Biochemist: Arginine is the residue that stands out at this site on the bacterial zeta toxin, appearing on its helices and in a loop between them.

The target sequence is: MTEPLSPMADPPLLLILGGPNGAGKSTAASALLPDDLPFVNADEIAKTLPGYPSRGADLEAGRLVLIRLDELERMRASFAIETTLAGRSLAPRVERLRGQGYLVRLIFIWVPSPELSVQRVAVRVRSGGHAIPEATIRRRFQAGLRNLFGLYQPIVDRWEVFENATAAGLDIIAGGHAGGRTVVYRPELWRQVVEGGR

The starting minibinder, 86 residues long, is: GLDYETVTLDKLMEYMRKQGDYEAVELIRKVKENKNDIDKVIDLLVELFRAFPGKYDDPVRHALGNFFGYDAGDDLFEEAKEKLAQ

The predicted pose of the binder on its target:
Amino acid sequence: MTEPLSPMADPPLLLILGGPNGAGKSTAASALLPDDLPFVNADEIAKTLPGYPSRGADLEAGRLVLIRLDELERMRASFAIETTLAGRSLAPRVERLRGQGYLVRLIFIWVPSPELSVQRVAVRVRSGGHAIPEATIRRRFQAGLRNLFGLYQPIVDRWEVFENATAAGLDIIAGGHAGGRTVVYRPELWRQVVEGGR
Amino acid sequence: GLDYETVTLDKLMEYMRKQGDYEAVELIRKVKENKNDIDKVIDLLVELFRAFPGKYDDPVRHALGNFFGYDAGDDLFEEAKEKLAQ
């Protein structure tokens, strides 16, 4: 009469697309993420809100992201989220979802210096984007890279670090799996990534 | 204790109330009421951190993340700490 639900169904995917402001995470999402994967992005939500661009709209967008995450999780949907990884409060949710059977993948888009991150954000602001205080950009840059190694890498199933070279597109630097060794594709760049995460 | 994955501003207020820290409860209530006014939220957090130095840092950080979003909540926390230090 009815077939049992397949015990071999693929686990849901949580994809964390991390990196500092100005890293080109939206471009990376277009290149790397499946077309049908819901992508939760606070910047895109903020653009739909009254008063955008403003810090008030950004703050409301952050709250709406949380509502969307709760909805997706209730459905056990696969999805991607964009974050700088600068905060620590995401990690308990990641751990819980992984413990509940989510496959967790982290893609980090690396920028070689906070100065470049600041510069790239300034270009977007001149094109109509919302300003981010320089001090915030620099703090997020440093905290996100430290948290990549000290907080998020240990709690995901698979991770990759890319450089988003403007003219050349995405270039993988290194990757790894839980319990496995690091595979290094660009040793000189990887050394810089590791030193910056100290 | 508090479960940091699930702590909300309401749960944080209840925890603070059990500690007898009614000023802290009132400050968090005002953060919630003023959720769209970033400058007021930051000033209220500065008052909290000044009145209760170090006491509520971890649960506040997580409650802010769980209420405002993980990036935005961390920004509010750090901006308040930076402002307090000036």

What are we judging its variants on?

Structural biologist: Every structure and every change in binding here is computed, not measured. Each round compares one substitution with the parent, meaning the best design so far.

Biochemist: The binder's D71, in helix 5, hydrogen-bonds to target T83 and T84, including the T84 backbone. Is D71N predicted to bind worse than the parent?

Structural biologist: Yes, worse, so D71 stays. The asparagine keeps a hydrogen bond to T83 but loses those to T84. The two side chains are nearly the same size, which suggests that this spot prefers a charged carboxylate, able to accept hydrogen bonds on both oxygens.

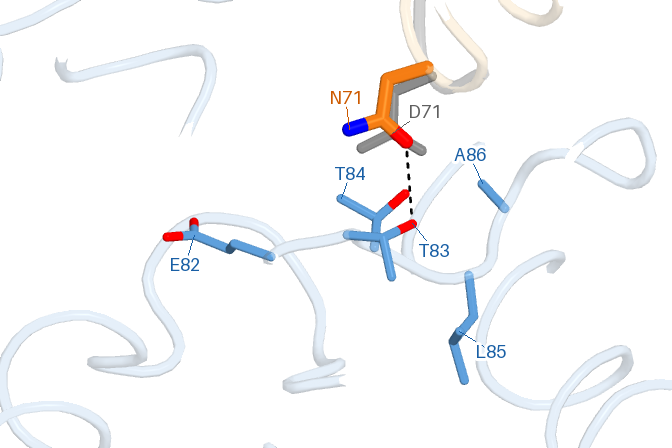
Binder substitution D71N beside target E82, T83, T84, L85 and A86, with the old side chain gray, the new one orange and the target's residues blue. Each close-up shows one of several predicted models, with close polar atoms joined by dashes; the text follows the consensus of the predictions, so the two can differ.

Biochemist: Next door, binder Y70 lies against target L66, S89, L90 and R93, and hydrogen-bonds to R93. Does Y70M impair binding?

Structural biologist: No, predicted binding is left intact, and the parent is unchanged. Methionine settles against target L66, L69 and L90, while binder E5 loses touch with target R93 and R96, salt bridge included. Nonpolar contact with the leucines may compensate, or the lost interactions may count for little.

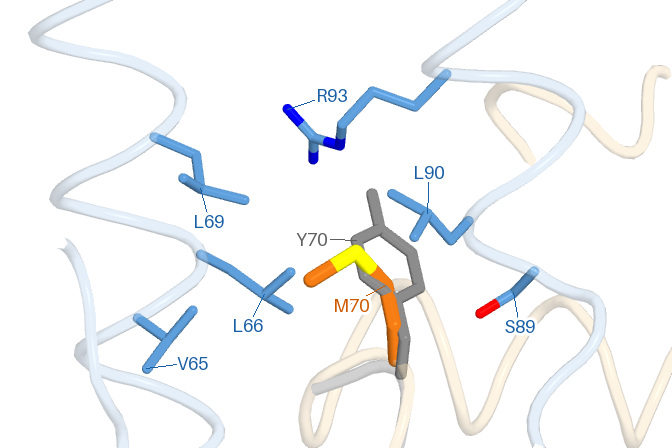
Binder substitution Y70M among target V65, L66, L69, S89, L90 and R93.

Biochemist: K35, in a binder loop, rests against target R63 and makes a backbone hydrogen bond to it, bringing like charges close. How would you characterise the impact of K35Q on the bound state?

Structural biologist: Its modelled stability is essentially unaltered, so K35 remains. Glutamine only grazes target L59 and R63. Binder F67 also loses contact with R63, and binder L76 with L59. Any relief from repulsion may be cancelled by the looser fit.

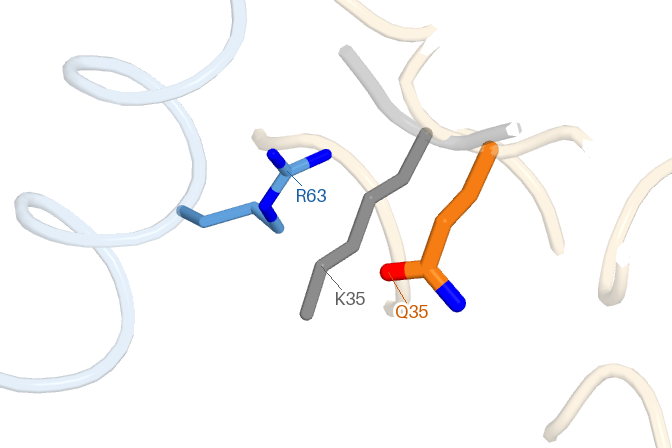
Binder substitution K35Q beside target R63.

Biochemist: Binder D74, in helix 5, sits against G87 in a target loop. Gain, loss or no change from D74R?

Structural biologist: A large predicted loss, and D74 is kept. The variant can't be placed reliably on the target, so I have no new contacts to describe. Plausibly, a long, positive side chain is a poor match so close to the loop's backbone and to target R88.

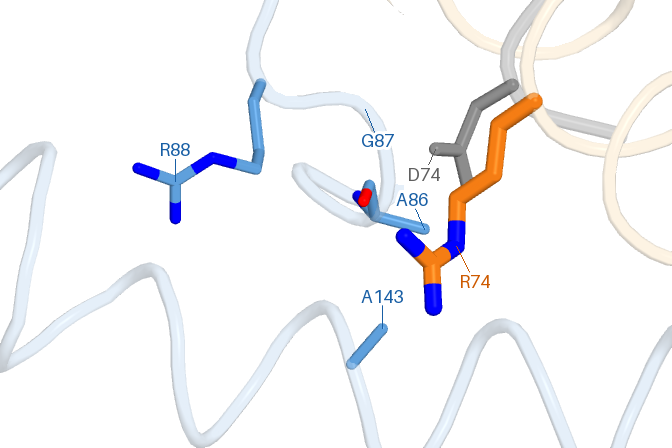
Binder substitution D74R with target A86, G87, R88 and A143.

Biochemist: G69, in the binder loop before helix 5, only brushes target G62 and L66. Any binding benefit from G69S?

Structural biologist: Neither benefit nor harm is predicted, so glycine stays. Serine makes fuller contact with both residues. Binder Y70 picks up target V65 and T83 but gives up its contact with S89 and its hydrogen bond to R93, and binder E5 also parts from R93. It looks like an even trade.

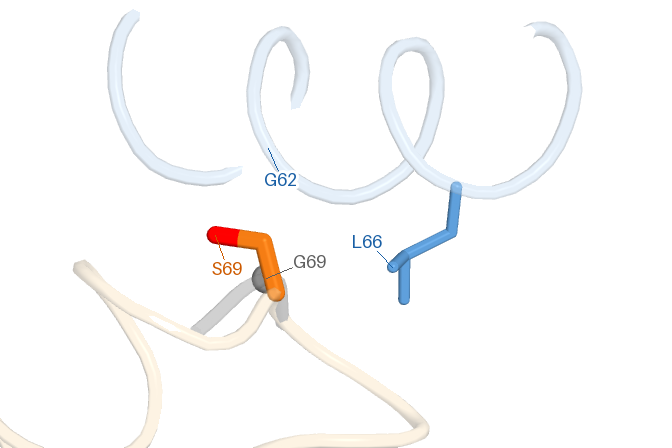
Binder substitution G69S beside target G62 and L66.

Biochemist: E5, in the binder's N-terminal loop, touches target P92, R93 and R96, forming a salt bridge with R96. Is E5S a worse binder than the parent?

Structural biologist: No, it's predicted to be better, and it becomes the parent. Serine lies against P92 and R96 and hydrogen-bonds to R96. Binder Y4 now reaches P92, and binder D74 hydrogen-bonds to target S89 and the R88 backbone. Meanwhile, binder L76 leaves target L59, and binder E82 loses its salt bridge to target R139. The shorter side chain may let this end of the binder seat more closely.

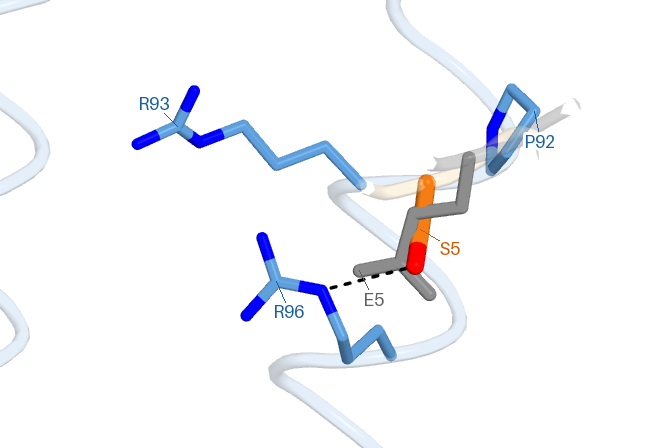
Binder substitution E5S beside target P92, R93 and R96.

Biochemist: Binder E78, in helix 5, leans on target R139. Does E78Y impair binding?

Structural biologist: No, binding is expected to hold about level, and the parent keeps E78. Tyrosine leans on the same arginine. The glutamate has no salt bridge to lose there, which may be why an aromatic ring serves equally well.

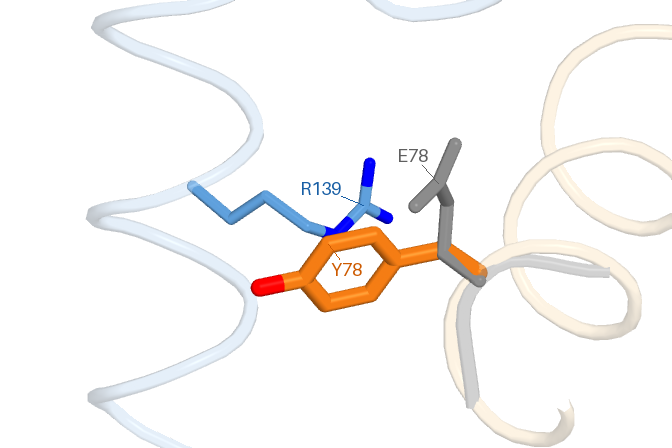
Binder substitution E78Y beside target R139.

Biochemist: In helix 4, binder R61 lies against target R88, one positive charge beside another. What does R61E do to the bound state?

Structural biologist: The prediction is that it stabilises it, making E5S/R61E the parent. Glutamate keeps the contact and forms a salt bridge with R88, as binder D58 now does too. Binder D71 fits closer against target T84, though binder F68 loses target R63 and binder D74 loses its hydrogen bond to the R88 backbone. Turning repulsion into attraction is the likely reason for the gain.

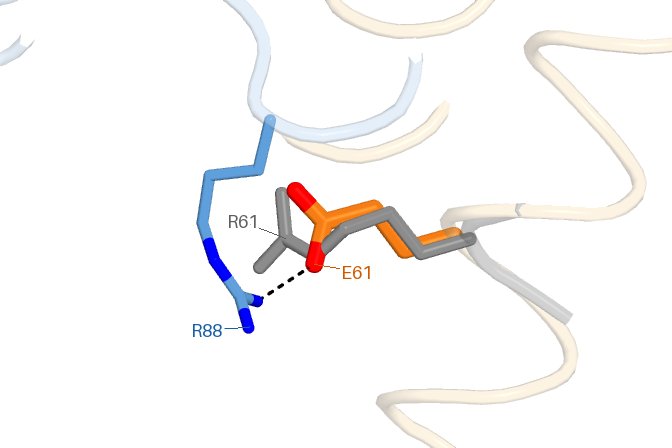
Binder substitution R61E beside target R88.

Biochemist: So binder E61 now touches target R88 and pairs with its charge. Gain, loss or no change from E61Y?

Structural biologist: A computed loss, so E61 carries forward. Tyrosine contacts target R88 and S89 and hydrogen-bonds to the R88 backbone, but the salt bridge is gone. With glutamate ahead of both arginine and tyrosine, negative charge seems to be what counts here.

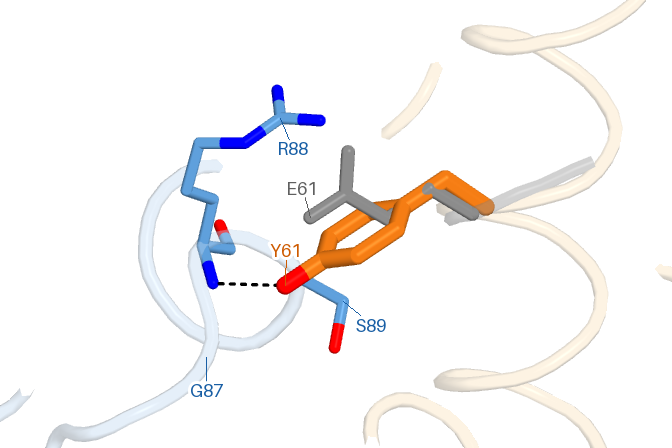
Binder substitution E61Y beside target G87, R88 and S89.

Biochemist: In the current parent, I38 of helix 3 touches target R55 and L59. Any binding benefit from I38A?

Structural biologist: Yes, a predicted benefit, and the parent becomes E5S/I38A/R61E. Alanine touches only R55. Elsewhere, binder T6 meets target R96, and binder D58 loses its salt bridge to target R88. Less bulk might ease the binder's approach, but the contacts don't clearly explain this result.

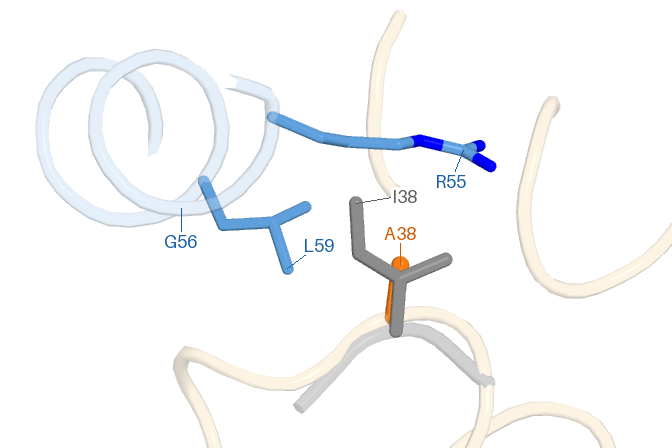
Binder substitution I38A beside target R55, G56 and L59.

Biochemist: Binder E79, in helix 5, forms a salt bridge with target R55. Is E79D worse at binding than the parent?

Structural biologist: No, they're predicted to be comparable, and E79 stays. Aspartate still pairs with R55, and the bridge from binder D58 to target R88 returns. Apparently either acid can reach that flexible arginine.

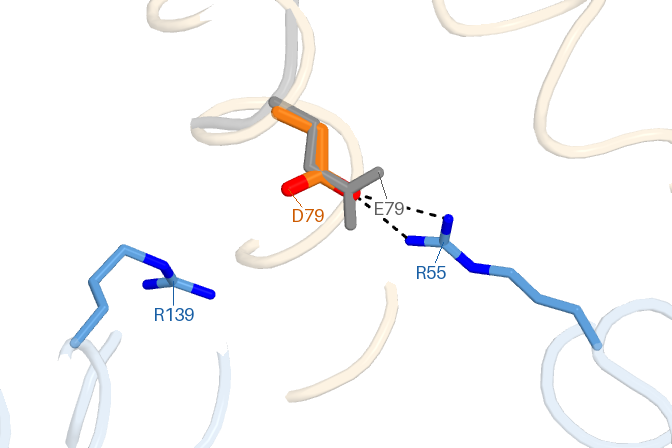
Binder substitution E79D with target R55 and R139.

Biochemist: Back in the N-terminal loop, binder Y4 rests on target P92. Does Y4R impair binding?

Structural biologist: No, modelled binding is much the same, so the parent stands. Arginine rests on P92 too. Its long side chain probably offers the proline enough surface to stand in for the ring.

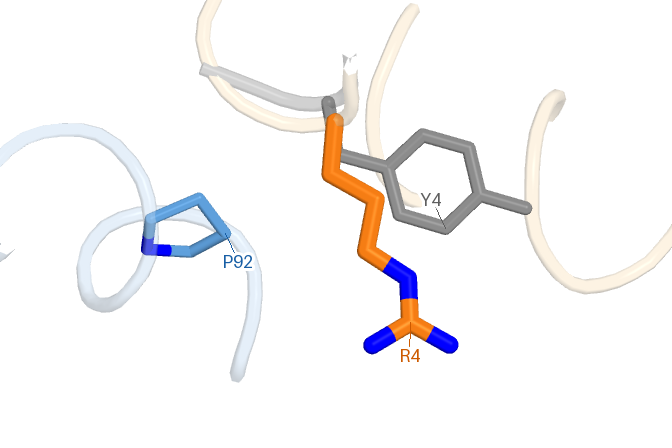
Binder substitution Y4R beside target P92.

Biochemist: Binder Y70 still contacts target L66, S89, L90 and R93, with its hydrogen bond to R93. How would you characterise the bound state after Y70S?

Structural biologist: About as stable as before in the prediction, and Y70 is retained. Serine keeps only the L90 contact, while salt bridges appear from binder D58 to target R88 and from binder E79 to target R139. Those may compensate, but since methionine is tolerated too, the ring seems less important than its broad contact suggests.

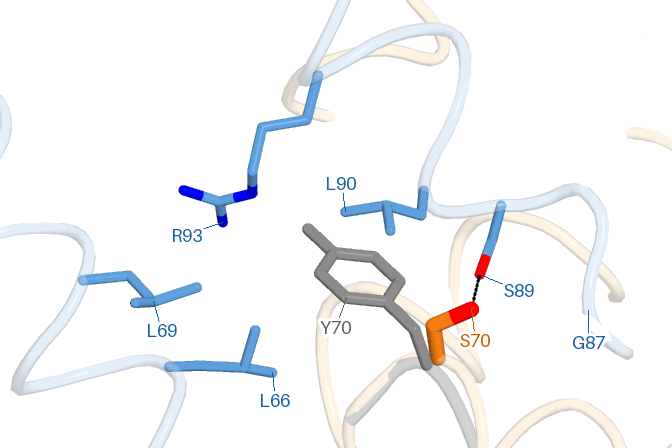
Binder substitution Y70S among target L66, L69, G87, S89, L90 and R93.

Biochemist: N36, in a binder loop, hydrogen-bonds to target R63. Gain, loss or no change from N36D?

Structural biologist: No real change in computed binding, so N36 remains. Aspartate forms a salt bridge with R63 but also lies near the negative charge of target E60. The charge of binder K35 is no longer close to R63, and binder D58 pairs with target R88. Repulsion from E60 may offset those advantages.

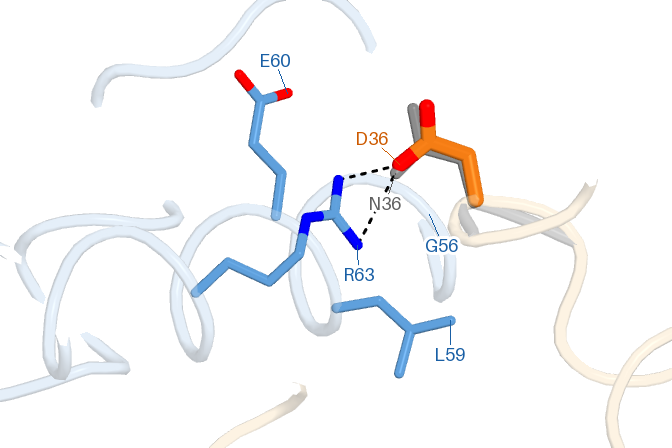
Binder substitution N36D beside target G56, L59, E60 and R63.

Biochemist: Binder G69 still makes only glancing contact with target G62 and L66. Any binding benefit from G69W?

Structural biologist: No predicted benefit and no harm, so it isn't carried forward. Tryptophan spreads over target G62, V65, L66, L69 and I81. Binder D58 gains its bridge to target R88, while binder L76 loses target L59. The contacts don't explain why so much added nonpolar surface earns nothing, but glycine, serine and tryptophan all appear acceptable here.

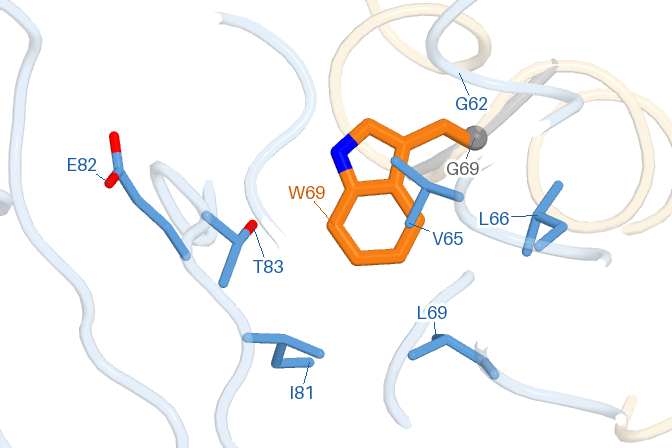
Binder substitution G69W among target G62, V65, L66, L69, I81, E82 and T83.

Biochemist: Which design ranks highest overall?

Structural biologist: E5S/I38A/R61E. It is predicted to bind far better than the starting design, and its interface is modelled with confidence.

Its sequence is: GLDYSTVTLDKLMEYMRKQGDYEAVELIRKVKENKNDADKVIDLLVELFRAFPGKYDDPVEHALGNFFGYDAGDDLFEEAKEKLAQ

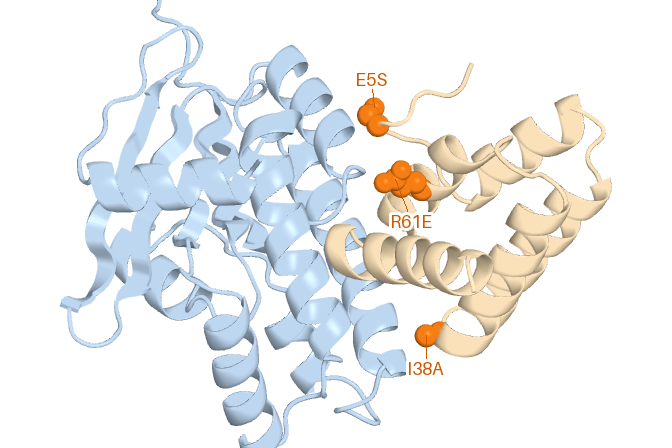
The whole final complex, with the target pale blue, the binder pale orange and the side chains changed by E5S/I38A/R61E as orange spheres.

Biochemist: What does this target want from a binder, then?

Structural biologist: The predictions favor well-placed acids along the target's T83 to S89 stretch. On the binder, that means aspartate at 71 for the threonines, glutamate at 61 for target R88, and aspartate over arginine at 74. They also favor small side chains at two flanking binder positions: serine at 5, beside target P92 and R96, and alanine at 38, beside target R55.

Around these, binder D75 pairs with target R139 and R140, and binder F68 and L76 cover target L59, though no round tests those positions. Either acid at binder position 79 suits target R55. Binder positions 4, 35, 36, 69, 70 and 78 tolerate the substitutions tried, so an extra contact or salt bridge doesn't guarantee better predicted binding. What the predictions argue against on the binder is swapping the acid at 71 for its amide, putting arginine or tyrosine at 61 and, above all, placing arginine at 74.